# Editing an antibody Fv against a bacterial DUF2442 domain-containing protein

Target: MIPRVITVKYLDYYKLRLTFEDNKKVEIDLKPYLWGEAFEPLKKIEYFKKVRIDETTGTIMWPNGTDLSPEFLYKQSQ

Starting Fv, numbered sequentially along each chain: VH: QVKLVESGGGVVQPGRSLRLSCEASGFTFSGGSTHWVRQAPGKGLEWVAVIYRAEEFKYYADSVKGRFTISRDNSKNTVFMQMDSLRAEDTAVYYCHRVRHDGPYLDSYWGQGTLVTVSS VL: DIQMTQSPSTLSASVGDRVTITCRASQSIDDDLAWYQQKAGKAPKLLIYKASSLESGVPSRFSGSGSETDFTLTISSLQPDDVATYYCQQIKSSPTTFGQGTKVEIK

All structures and outcomes here are computed by modelling, not measured in an experiment.

## Step 1: heavy-chain Ser30Arg

Q: Ser30, in CDR-H1, only grazes target Thr57 and Asp67. What does a longer side chain do?

A: Predicted binding is stronger, and this becomes the parent sequence. Arg30 rests against target Thr57, so the gain probably comes from added reach.

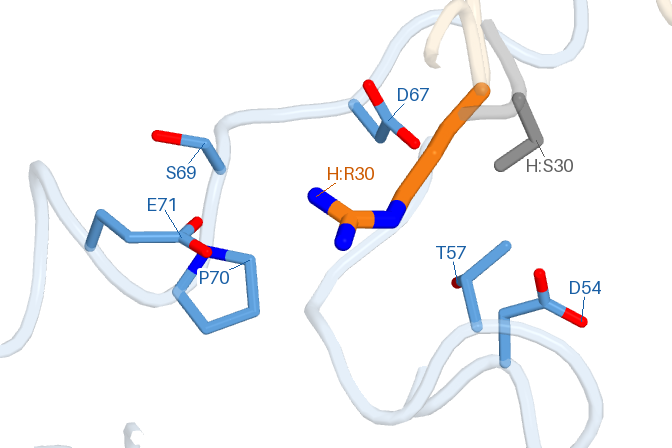
Heavy-chain Ser30Arg near target Thr57 and Asp67, with the old side chain gray, the new one orange and target residues blue. Only one of the repeated predictions is pictured each time, with dashes for its possible hydrogen bonds; some don't hold up in repeat predictions, and the text doesn't count them.

## Step 2: heavy-chain His35Asn + Phe57Trp + light-chain Ser93Glu

Q: His35 and Ser93 skim target Glu37, while Phe57 lies against target Pro63 and Asn64. How do the replacements fare?

A: They are predicted to diminish binding and are dropped. Asn35 makes no lasting contact, Trp57 trades target Pro63 for Tyr47, and Glu93 brings a like charge near target Glu37. Any could be responsible.

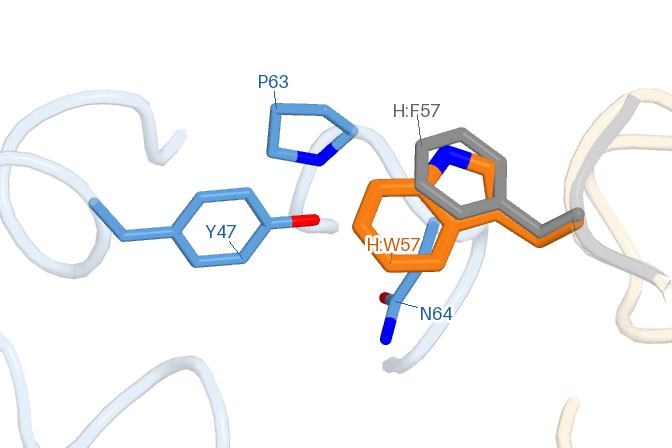
Heavy-chain Phe57Trp with target Tyr47, Pro63 and Asn64.

## Step 3: heavy-chain Ala54Gly

Q: Ala54, in CDR-H2, nestles against target Asn64, and their backbones share a hydrogen bond. What happens without its methyl group?

A: The variant is predicted to bind more weakly, so the parent sequence stays. Gly54 only brushes the target loop, and heavy-chain Tyr52 loses its hydrogen bond to target Glu37. A more flexible CDR-H2 may settle less well here.

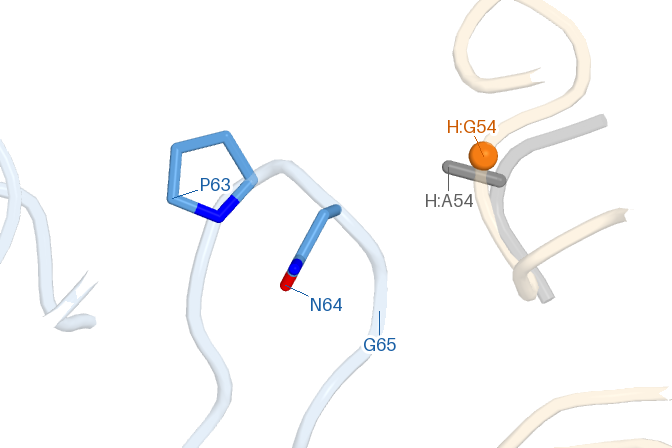
Heavy-chain Ala54Gly with target Pro63, Asn64 and Gly65.

## Step 4: heavy-chain His101Thr + light-chain Lys92Arg + Thr96Arg

Q: His101 covers target Trp35, Gly36 and Phe39 and hydrogen-bonds to the Trp35 backbone. Lys92 forms a salt bridge with target Glu40, and Thr96 touches target Glu37. What follows from changing all three?

A: Predicted binding is far weaker, and the edits are discarded. The model cannot place the antibody reliably. Losing the histidine ring or crowding in arginines could be the cause.

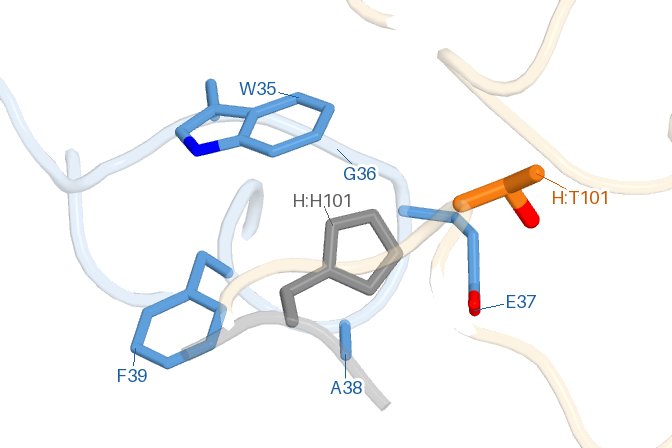
Heavy-chain His101Thr, laid onto the parent sequence's pose, with target Trp35 through Phe39.

## Step 5: light-chain Asp32His

Q: Asp32, in CDR-L1, hydrogen-bonds to the backbone of target Gly36 and sits near the like-charged target Glu40. How does histidine compare?

A: Predicted binding is weaker, so Asp32 stays. His32 keeps the hydrogen bond, removes the like-charge pairing and touches target Trp35. These contacts do not explain the loss.

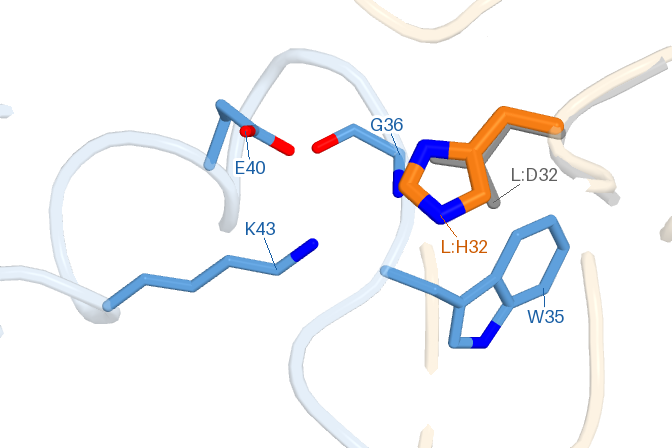
Light-chain Asp32His with target Trp35, Gly36, Glu40 and Lys43.

## Step 6: heavy-chain Ala54Gly + His101Phe

Q: Ala54 still holds target Asn64, and His101, in CDR-H3, meets target Trp35, Gly36 and Phe39. What does this pairing do?

A: It is predicted to boost binding, and both edits enter the parent sequence. Phe101 gives up the hydrogen bond but spreads across target Trp35 through Phe39. Since Ala54Gly alone was unfavorable, the gain likely comes from this nonpolar ring fitting a loop flanked by aromatic residues.

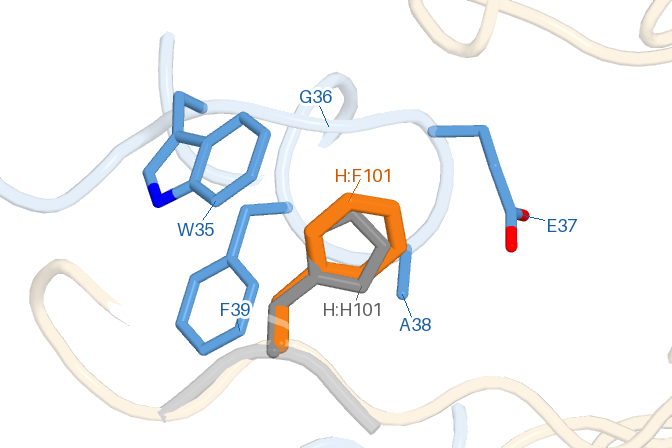
Heavy-chain His101Phe with target Trp35 through Phe39.

## Step 7: heavy-chain Asp102Asn + light-chain Asp32Asn

Q: Asp102 hydrogen-bonds to the side chain and backbone of target Ser69. Asp32 touches target Trp35 and bonds to the Gly36 backbone. What if both become neutral amides?

A: The design is predicted to bind more weakly, and neither edit is kept. The hydrogen bonds survive, but packing against target Ser69 and Trp35 fades. This step cannot separate the two effects.

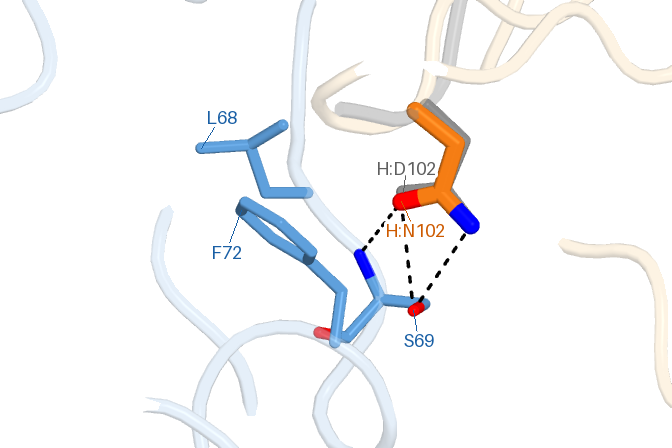
Heavy-chain Asp102Asn with target Leu68, Ser69 and Phe72.

## Step 8: heavy-chain Leu106Val

Q: Leu106, in CDR-H3, leans on target Trp35. What does removing one carbon do?

A: Predicted binding is much weaker, with no trustworthy pose, and Leu106 remains. Valine may be too short to reach the tryptophan ring or support the CDR-H3 loop.

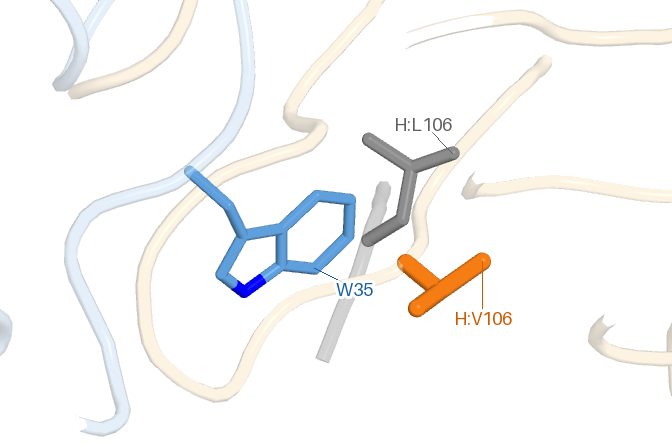
Heavy-chain Leu106Val with target Trp35.

## Step 9: heavy-chain Arg30Tyr

Q: In the current parent sequence, Arg30 only grazes target Thr56 and Thr57. How does an aromatic ring fare?

A: This variant is predicted to bind more tightly and becomes the parent sequence. Tyr30 lies against target Thr57 and Pro70, and heavy-chain Gly54 gains the backbone hydrogen bond with target Asn64. A flat ring probably covers the threonine and proline better than a flexible chain.

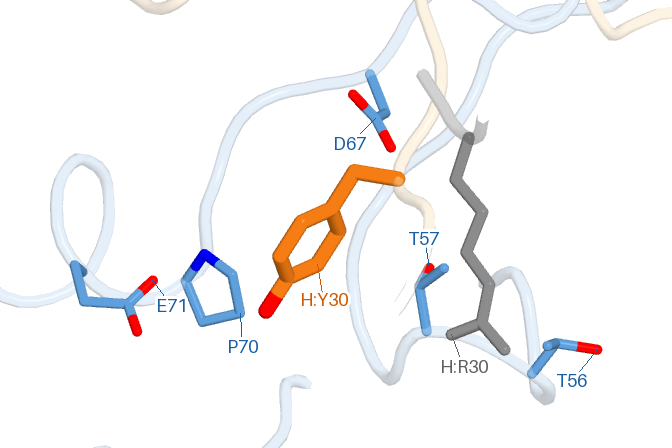
Heavy-chain Arg30Tyr with target Thr56, Thr57, Asp67, Pro70 and Glu71.

## Step 10: light-chain Asp30Glu

Q: Asp30, in CDR-L1, hardly reaches target Lys43. What does a longer acid do?

A: Predicted binding is essentially unchanged, and the edit is left out. Glu30 forms a salt bridge with target Lys43 but also approaches target Glu40, so attraction and repulsion may cancel.

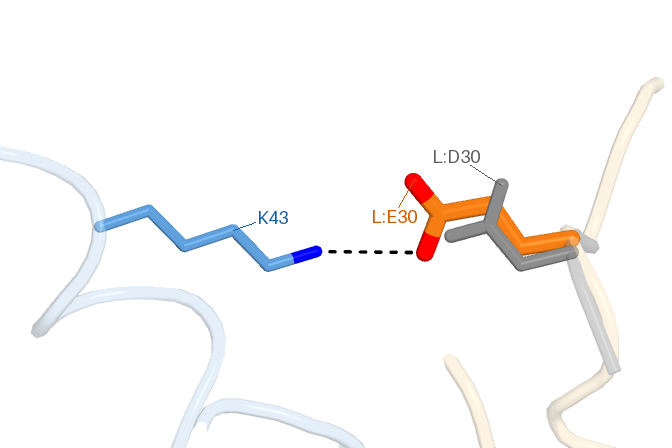
Light-chain Asp30Glu with target Lys43.

## Step 11: heavy-chain Arg100Glu

Q: Arg100, in CDR-H3, forms a salt bridge with target Asp67 and touches target Ser69. What does reversing its charge do?

A: It is predicted to diminish binding sharply, so Arg100 stays. Glu100 has no stable target contact, probably because it is shorter and repelled by the aspartate.

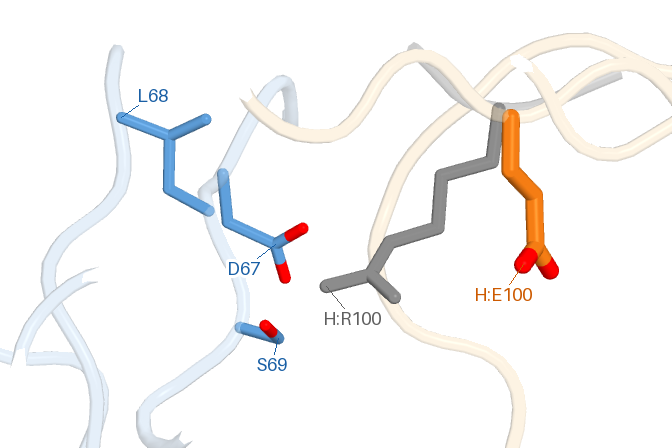
Heavy-chain Arg100Glu with target Asp67, Leu68 and Ser69.

## Step 12: light-chain Asp32Asn

Q: Asp32 touches target Trp35 and hydrogen-bonds to the Gly36 backbone. How does asparagine fare on its own?

A: Predicted binding is about the same, and the parent sequence stands. Asn32 keeps the hydrogen bond, so the charge seems dispensable. This points to heavy-chain Asp102Asn as the likelier cost in step 7, although the parent sequence has since changed.

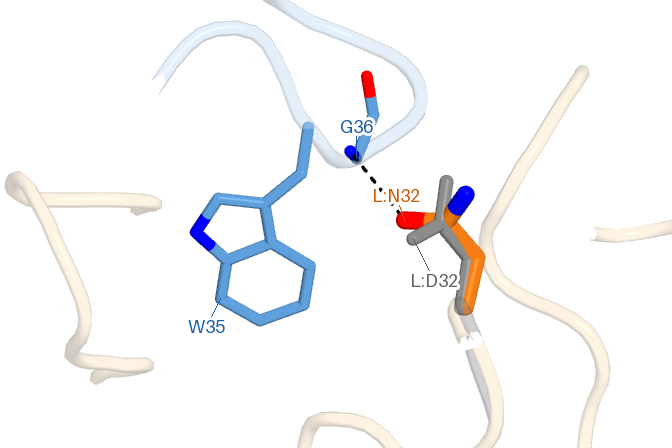
Light-chain Asp32Asn with target Trp35 and Gly36.

## Step 13: heavy-chain Ser33Leu + Asp107Phe + light-chain Asp30Glu

Q: Ser33 hydrogen-bonds to target Glu37, Asp107 has no persistent target contact, and Asp30 skims target Lys43. What is their combined effect?

A: Predicted binding is stronger, and all three join the parent sequence. Leu33 packs against target Glu37 and Ala38, while heavy-chain His35 picks up a hydrogen bond to that glutamate and heavy-chain Tyr52 shifts to its backbone. Phe107 stays off the target, and Glu30 pairs with target Lys43. Asp30Glu alone was neutral, so the heavy-chain edits probably supply the gain, though neither is isolated.

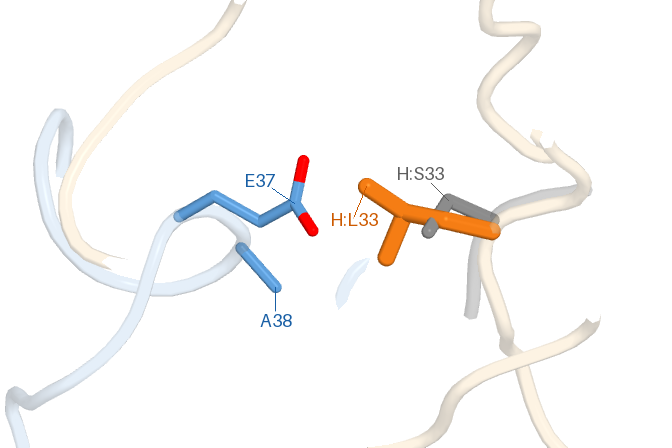
Heavy-chain Ser33Leu with target Glu37 and Ala38.

## Step 14: light-chain Glu30Gln

Q: Glu30 bridges to target Lys43 while sitting near target Glu40. What happens without its charge?

A: Predicted binding holds steady, and Glu30 is retained. Gln30 hydrogen-bonds to target Lys43, apparently giving up attraction and repulsion in similar measure.

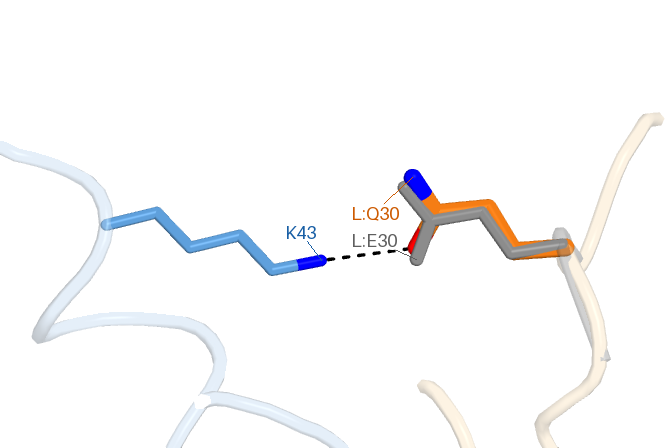
Light-chain Glu30Gln with target Lys43.

## Step 15: heavy-chain Gly54Ser

Q: Gly54 shares a backbone hydrogen bond with target Asn64. What does a small polar side chain do?

A: Predicted binding is comparable, so Gly54 stays. Ser54 keeps that bond and adds others to the backbone of target Pro63, Asn64 and Gly65. These may merely replace bonds to water.

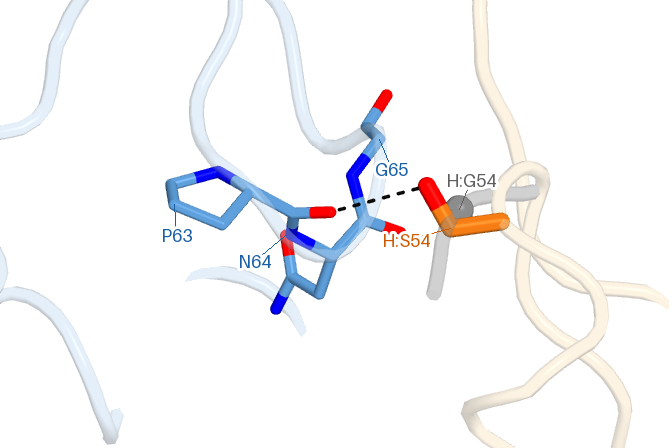
Heavy-chain Gly54Ser with target Pro63, Asn64 and Gly65.

## Step 16: heavy-chain Tyr30Asn + Leu106Ile

Q: Tyr30 now spans target Thr57, Thr59, Ser69 and Pro70 and hydrogen-bonds to target Glu71. Leu106 rests on target Trp35. How does this pair fare?

A: It is predicted to bind more weakly and is set aside. Ile106 still reaches target Trp35, but Asn30 only brushes target Thr57, and heavy-chain Arg53 loses its salt bridge to target Asp67. Losing the ring is a plausible cause, though isoleucine may contribute.

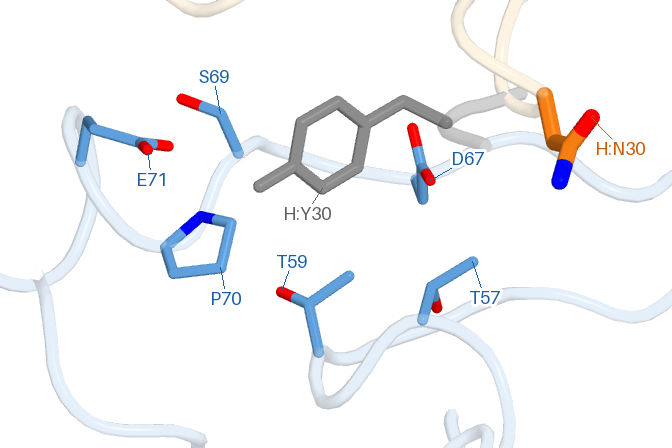
Heavy-chain Tyr30Asn with target Thr57, Thr59, Asp67, Ser69, Pro70 and Glu71.

## The resulting design

The best design comes from step 13 and is predicted to bind far more tightly than the start, with a confidently modelled interface. It carries heavy-chain Ser30Tyr + Ser33Leu + Ala54Gly + His101Phe + Asp107Phe + light-chain Asp30Glu.

Final sequence: VH: QVKLVESGGGVVQPGRSLRLSCEASGFTFYGGLTHWVRQAPGKGLEWVAVIYRGEEFKYYADSVKGRFTISRDNSKNTVFMQMDSLRAEDTAVYYCHRVRFDGPYLFSYWGQGTLVTVSS VL: DIQMTQSPSTLSASVGDRVTITCRASQSIEDDLAWYQQKAGKAPKLLIYKASSLESGVPSRFSGSGSETDFTLTISSLQPDDVATYYCQQIKSSPTTFGQGTKVEIK

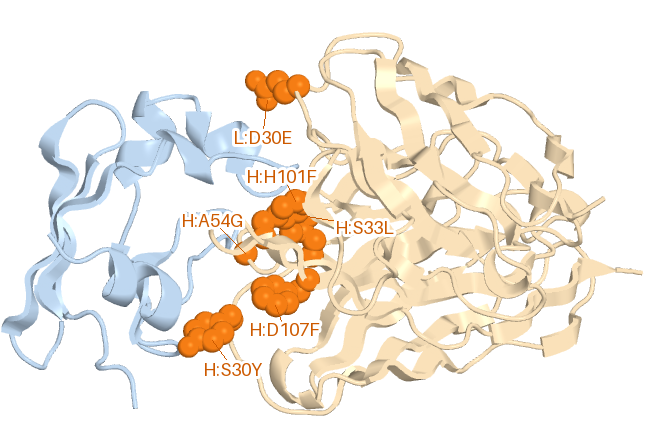
The whole final complex, with the target pale blue, the antibody pale orange and side chains that differ from the start as orange spheres.

## What this target wants

Around the target loop from Trp35 to Phe39, the predictions favor nonpolar packing from heavy-chain Phe101 and Leu106, and possibly Leu33. Light-chain 32 bonds to this loop equally well as aspartate or asparagine.

Along target Thr57 and Asp67 to Glu71, they favor an aromatic ring at heavy-chain 30, a positive charge at heavy-chain 100 and probably aspartate at heavy-chain 102. Glycine and serine both serve at heavy-chain 54, bonding to the target Asn64 backbone. Light-chain 30 tolerates aspartate, glutamate or glutamine beside target Lys43.

The predictions argue most strongly against an acid at heavy-chain 100, valine at heavy-chain 106 and the combined edits of step 4. They also disfavor histidine at light-chain 32.